Substitutions in a minibinder against NADH dehydrogenase

The target is NADH dehydrogenase from Nitrososphaerota.

Target sequence: MSTKREDILDVAYFIRDELGYDHAESVAGVDYPDSKEIEIVYHLSSYTDEQKESQILSLATRVPREDIPHPGKDRSRTPTLRDVFYSVEFHERECFEMFGVYFEGHPDNRRLLLPEDWADIPPFRKDFKIKGR

Starting binder: DIRRVLRFVFRLYRRLRRQGFSNRDIRRIIREELRRDGDFDDDFIYVYDGDNRFIFRYGNIRIVIRQ

Backbone model:
Amino acid sequence: MSTKREDILDVAYFIRDELGYDHAESVAGVDYPDSKEIEIVYHLSSYTDEQKESQILSLATRVPREDIPHPGKDRSRTPTLRDVFYSVEFHERECFEMFGVYFEGHPDNRRLLLPEDWADIPPFRKDFKIKGR
Amino acid sequence: DIRRVLRFVFRLYRRLRRQGFSNRDIRRIIREELRRDGDFDDDFIYVYDGDNRFIFRYGNIRIVIRQ
Repeated sequence: MSTKREDILDVAYFIRDELGYDHAESVAGVDYPDSKEIEIVYHLSSYTDEQKESQILSLATRVPREDIPHPGKDRSRTPTLRDVFYSVEFHERECFEMFGVYFEGHPDNRRLLLPEDWADIPPFRKDFKIKGR
Repeated sequence: DIRRVLRFVFRLYRRLRRQGFSNRDIRRIIREELRRDGDFDDDFIYVYDGDNRFIFRYGNIRIVIRQ
């Protein structure tokens, strides 16, 4: 069954509202150049339910990987989960800068860590090469 | 609708865990029920690693619960 773009939002709201995982501990990106995908992994926990056995729930989504990224204009994109898990805002910006994945609806869709004139591929992709420096 | 699927899957998962079913049996039972309903496909994958994790997969989305 194919997943619609908005399905990740529905899944995230279900995890928060019905499963009780109301906090995001971290967001990680994973580069899979062989399968042409980037994976975004949200590590979720519960602040309000001590009976959750201290479990971390991981919510992951895979998006297409572009060899030459055009963030905001290509298929390497997923809706921001900032409205579901407020603490992901900074982590999503980091993934945008380091992997080239655009988070639709994110309040700050600009580079934070990389130089303003960065023209090379995203530095955490596996095909990134450090040139003469 | 994905939320209807998730609600069904996770309610069944919790009930069977409480009743003492193994992860292997839970996967088989959930897959049988999903196939009977006809609204789902084989993308719901449950991976166990010595009963340490459950993985529910729906298309490009994965939910992993660590035991």

Every structure and every effect on binding described here is a computational prediction, not a measurement.

Q: If R7Y and I61V are introduced into the starting binder, what happens to binding?

A: Predicted binding decreases, so the starting design stays. Binder Tyr7 lies against target Phe14 and Glu18, but trades arginine's salt bridge with Glu18 for a hydrogen bond. On the binder's third strand, the shorter Val61 keeps target Ile8 and Val11 but loses Thr3 and Asp7. Either loss could be responsible.

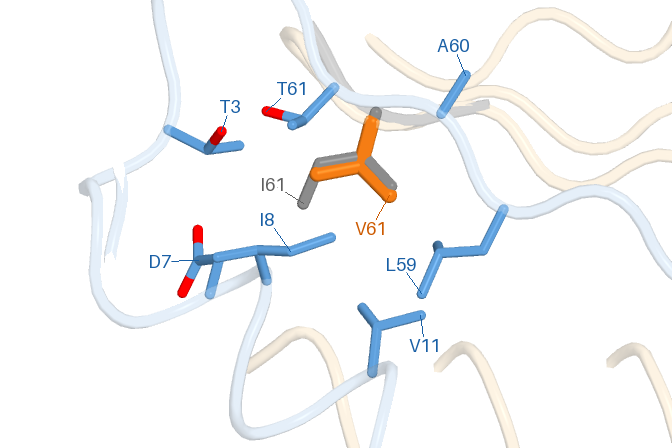
I61V near target Thr3, Asp7, Ile8 and Val11, with the old side chain gray, the new one orange and target residues blue. The close-ups each come from a single predicted structure, whose polar contacts are dashed; the text counts only contacts that most of the models share.

Q: Would L6A, G59D and V64T make the binder bind any differently?

A: Yes, more strongly by prediction, and this becomes the best design so far. In a binder loop, Asp59 gains a salt bridge to target Lys4, while Thr64 keeps the backbone hydrogen bond to target Ser58. Ala6 gives up most of leucine's packing, but binder Ile2 now reaches target Asp7 and Val11, perhaps because the first helix can settle differently. No single substitution can be credited.

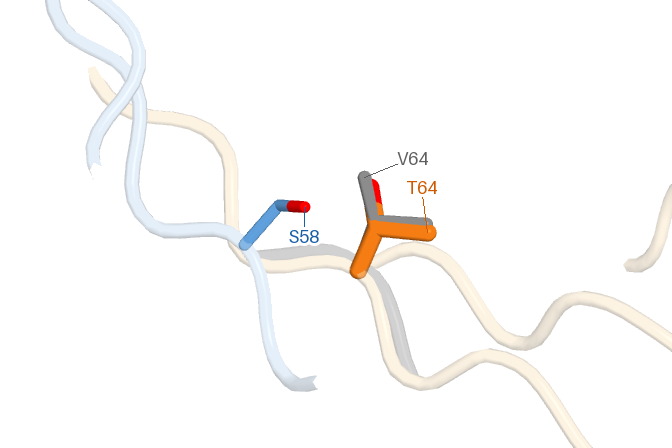
V64T beside target Ser58.

Q: Is the design with R62L and Q67R predicted to strengthen or weaken binding?

A: To weaken it greatly, with no reliable placement on the target. Binder Arg62 had formed a salt bridge with target Glu39, which leucine cannot do, while Gln67 only grazed target Gln55. The cause remains uncertain, and neither substitution is kept.

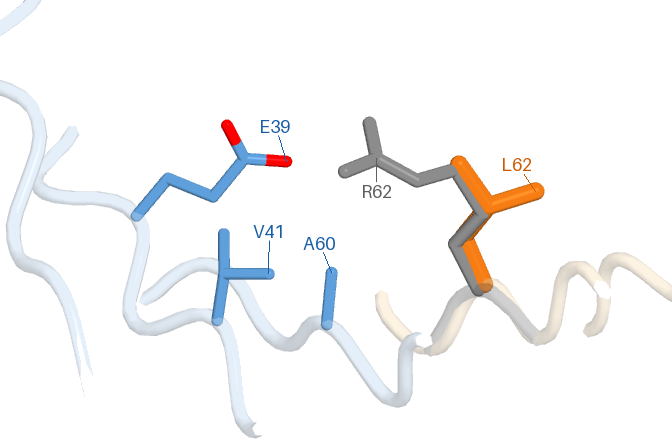
R62L overlaid on the earlier pose, near target Glu39, Val41 and Ala60.

Q: What happens to binding with R3L and R66Q?

A: Predicted binding increases, making this the best design so far. On the first helix, Leu3 gives up a salt bridge to target Asp10 but still rests against it and adds target Phe14, a plausible partner for a nonpolar side chain. Binder Gln66 retains the backbone hydrogen bond to target Ile56. The gain belongs to the pair, and comes despite binder Arg7 losing its salt bridge to target Glu18.

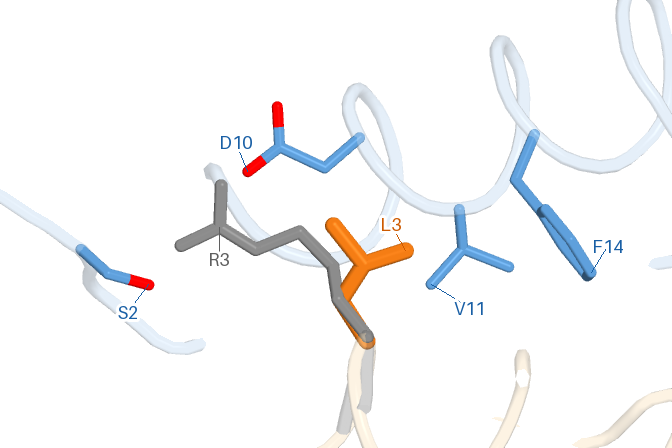
R3L with target Asp10, Val11 and Phe14.

Q: Would F44K and Y46D change binding relative to the best design so far?

A: No, essentially no change is predicted, and they are not kept. Neither binder position, one in a loop and one on the first strand, touches the target consistently before or after, which probably explains the tolerance.

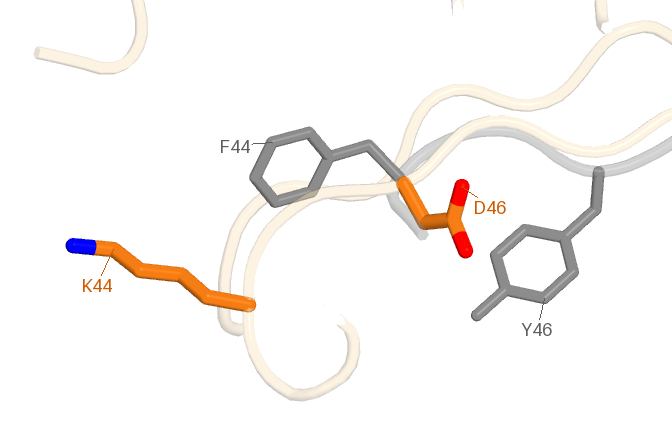
F44K and Y46D, with the old binder overlaid on the new pose and no target residue close enough to draw.

Q: Are I2M and R7I predicted to strengthen or weaken binding?

A: To weaken it, so both are dropped. Binder Met2 still meets target Asp7 and Val11, and binder Ile7 still meets target Phe14. Binder Ile63 loses target Val11, but the contacts offer no clear explanation.

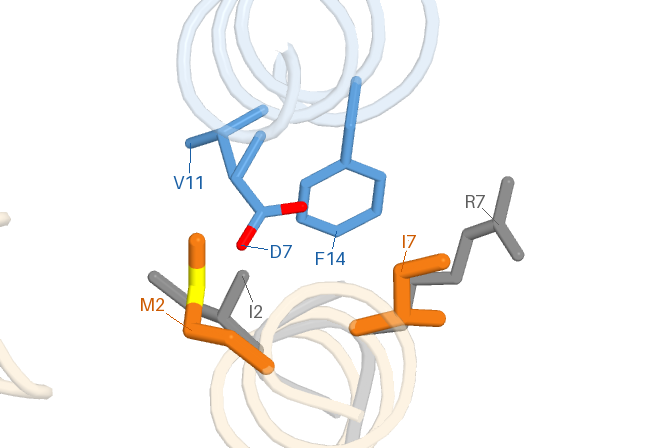
I2M and R7I with target Asp7, Val11 and Phe14.

Q: If R17L and Y48Q go in, what happens to binding?

A: Predicted binding stays put, and neither is kept. Binder Leu17, on the first helix, only brushes target Gln55, and position 48 on the first strand makes no lasting contact either way. Both seem peripheral.

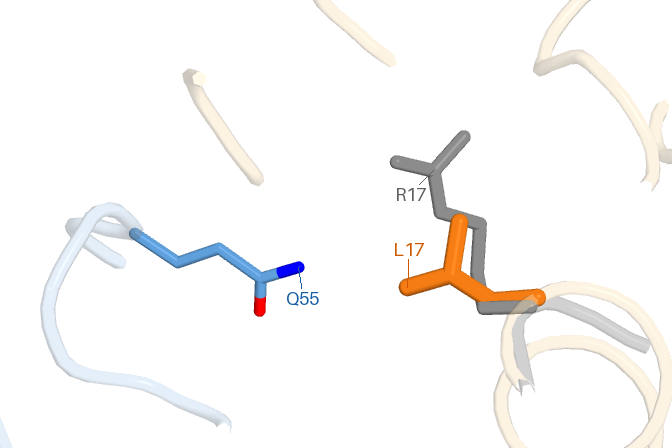
R17L beside target Gln55.

Q: Would R62K, I63S and T64S leave binding any different?

A: Yes, it is predicted to be far weaker, with no dependable bound arrangement, and the design is discarded. Binder Ile63 had nestled against target Val11, Ile15 and Leu57. Small, polar serine probably suits that hydrophobic patch poorly, although both strand neighbors changed too.

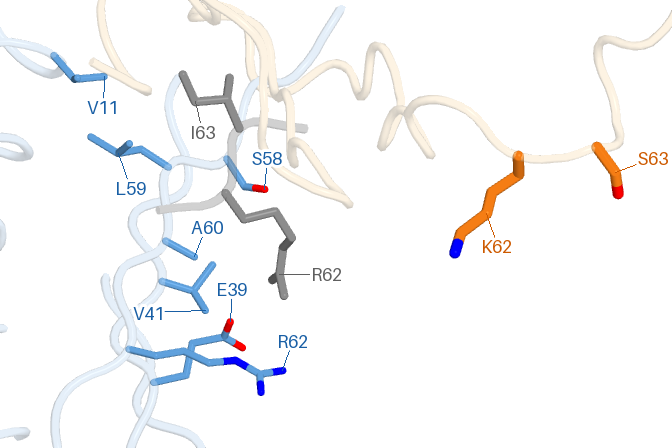
R62K and I63S overlaid on the earlier pose, near target Val11, Glu39, Val41 and Leu59.

Q: Is the design with R17L, Y48Q and Q67N predicted to strengthen or weaken binding?

A: Neither; predicted binding stays about the same, and the best design so far stands. The first two substitutions behave as before, and the binder's terminal Asn67 skims target Ser54 and Gln55 just as glutamine did.

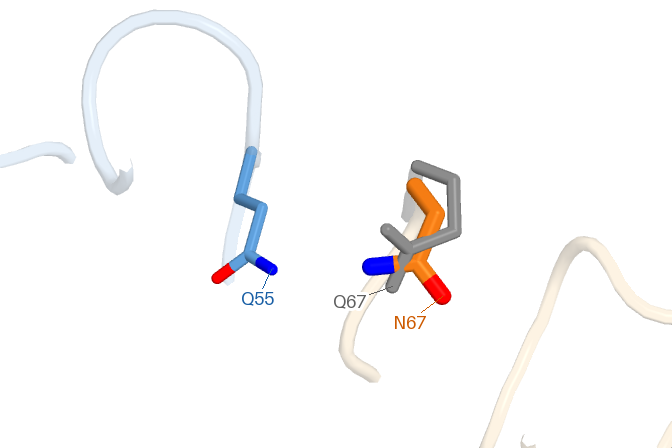
Q67N beside target Gln55.

Q: What happens to binding once A6S and T64K are introduced?

A: Predicted binding falls sharply, and both are dropped. The contacts do not explain it: binder Ser6 sits against target Phe14, and binder Lys64 keeps its backbone bond to target Ser58 while adding packing there. A polar group beside the aromatic ring, or an extra positive charge on the strand, might be costly.

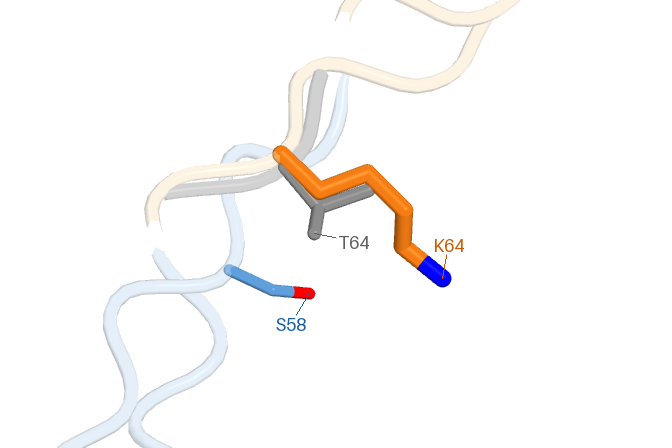
T64K beside target Ser58.

Q: Would the binder bind any differently with I2L, R7M and I63E?

A: Yes, far more weakly by prediction, and with no convincing docked position, so none is kept. The helix substitutions alter residues that touched target Asp7, Val11 and Phe14. The likelier problem is binder Glu63, which would bury a charge among target Val11, Ile15 and Leu57, though its effect is not isolated.

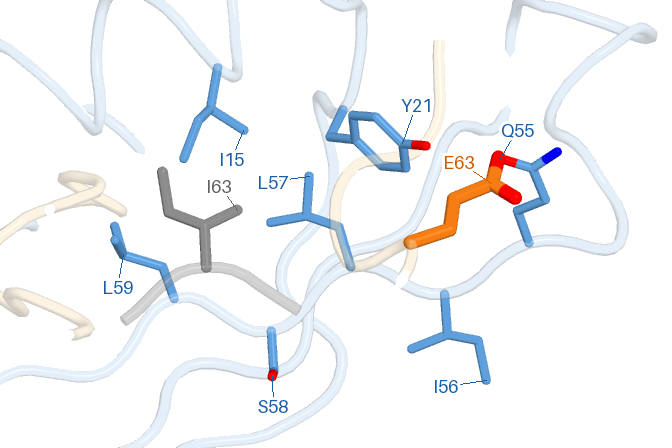
I63E overlaid on the earlier pose, near target Ile15, Tyr21, Leu57 and Leu59.

Q: Are L3N, N60Y and R62Q predicted to strengthen or weaken binding?

A: To weaken it greatly; no trustworthy complex emerges, and all are dropped. Binder Leu3 had covered target Phe14, binder Asn60 had hydrogen-bonded to target Thr61 and Arg62, and the binder's own Arg62 had paired with target Glu39. Disturbing all these sites together may be too much.

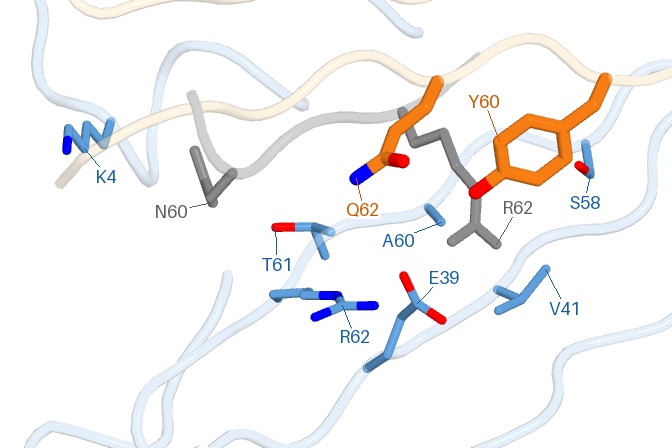
R62Q and N60Y overlaid on the earlier pose, near target Lys4, Glu39, Thr61 and Arg62.

Q: With D59E and N60H, what happens to binding?

A: Predicted binding holds steady, and the pair is not adopted. Binder Glu59 lets go of target Lys4, but binder His60 picks it up and preserves the backbone-to-backbone bond with target Arg62. The loop appears able to redistribute its contacts.

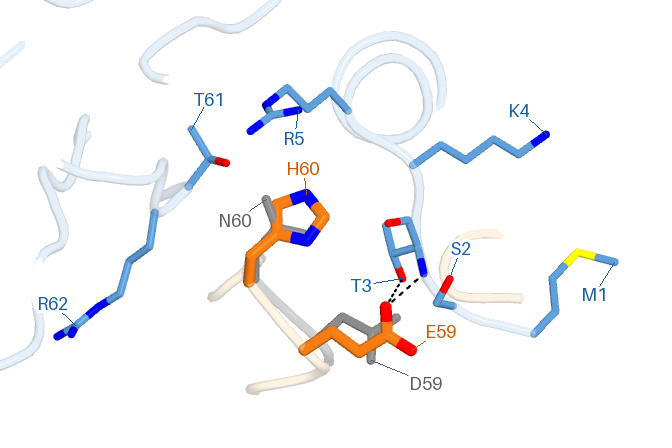
N60H and D59E with target Lys4, Thr61 and Arg62.

Q: Would R11L and R62M make any difference to binding?

A: Essentially none is predicted, so the best design so far stays. Binder Leu11 exchanges a salt bridge with target Glu18 for contact with target Phe14, while binder Arg7 takes over that bridge. Binder Met62 loses the bridge to target Glu39 but keeps its backbone bond and packing with target Ala60. The Glu39 bridge therefore looks dispensable here.

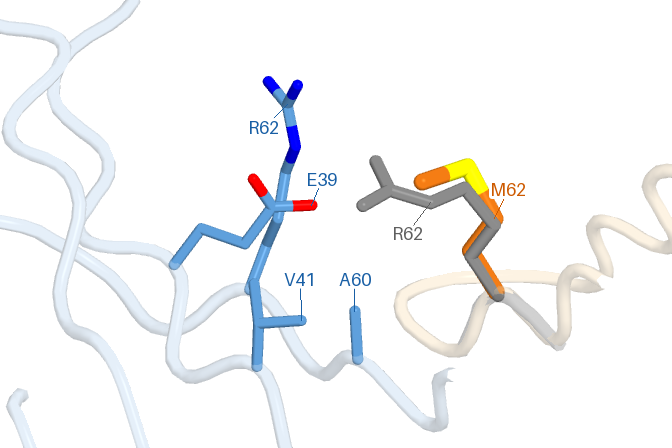
R62M with target Glu39, Val41 and Ala60.

Q: Is the design with R18I, R62L and Q67G predicted to strengthen or weaken binding?

A: To weaken it, and it is set aside. Binder Ile18 and Gly67 hardly reach the target. Binder Leu62 keeps the backbone bond to target Ala60 but, unlike methionine, loses the packing there. Binder Ile63 also shifts from target Val11 and Ile15 to Leu59, suggesting a less well seated strand.

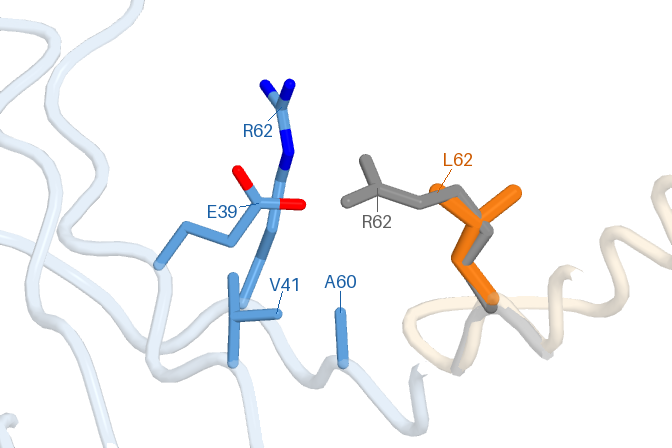
R62L with target Glu39, Val41 and Ala60.

Q: If L3R, R11I and R62I are introduced, what happens to binding?

A: Predicted binding drops steeply, with no credible binding position, and none is kept. The binder loses the leucine facing target Phe14 and the arginines paired with target Glu18 and Glu39. Earlier designs docked without each of these, so the combination, or the branched shape of isoleucine, may be responsible.

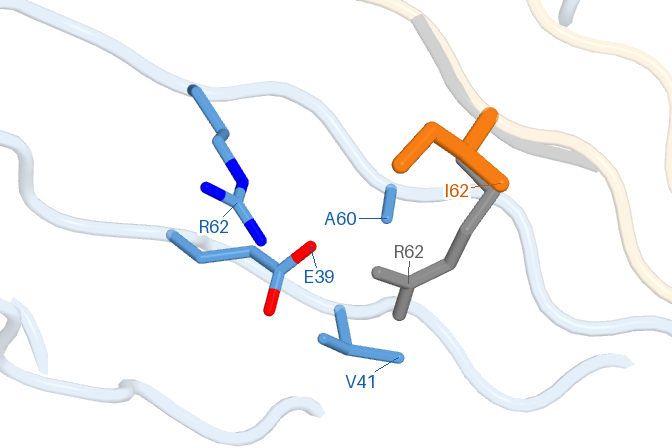
R62I with target Glu39, Val41 and Ala60.

Q: Would R7D, R62T and I65Y alter binding?

A: Yes, it is predicted to be far weaker, and all are dropped. Binder Asp7 still touches target Phe14 but may be repelled by target Glu18. Binder Thr62 retains only the backbone bond to target Ala60, and the bulkier Tyr65 meets target Tyr21 instead of Leu57. Binder Phe10 also loses target Phe14, so several causes are possible.

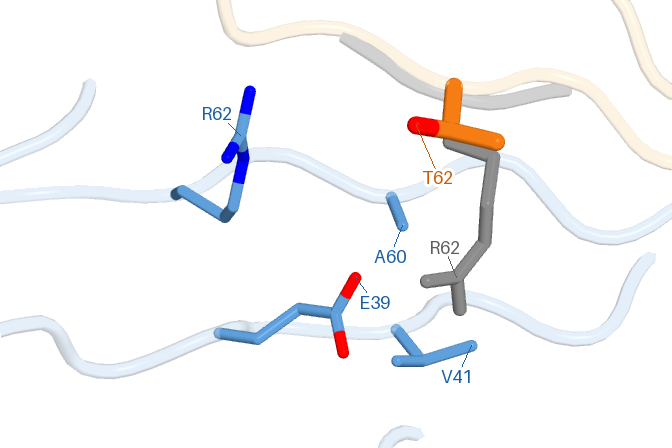
R62T with target Glu39, Val41 and Ala60.

The best design overall carries R3L, L6A, G59D, V64T and R66Q. It is predicted to bind far better than the starting binder, through a confidently modelled interface.

Final binder: DILRVARFVFRLYRRLRRQGFSNRDIRRIIREELRRDGDFDDDFIYVYDGDNRFIFRYDNIRITIQQ

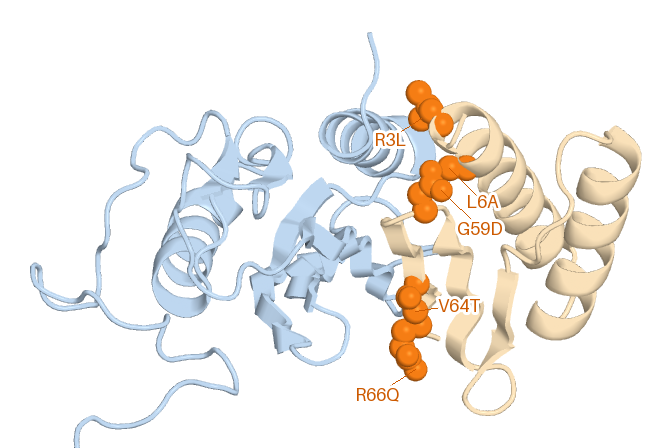
The whole final complex, with the target pale blue, the binder pale orange and side chains that differ from the start as orange spheres.

The predictions favor a binder strand whose backbone pairs with the target's, joining binder positions 60, 62, 64 and 66 to target Arg62, Ala60, Ser58 and Ile56. Between them, isoleucines at 61, 63 and 65 cover target Ile8, Val11, Ile15 and Leu57. Binder position 62 does best with arginine or methionine lying against target Ala60, and the preceding loop suits aspartate at 59 near target Lys4, with some latitude.

On the binder's first helix, they favor nonpolar Ile2, Leu3 and Phe10 around target Val11, Phe14 and Leu19, a small alanine at 6, and an arginine at 7 or 11 to meet target Glu18. They argue against polar or charged residues at binder position 63, leucine, isoleucine or threonine at 62, replacing Arg7, and combining Ser6 with Lys64. Each preference is inferred from substitutions made in groups.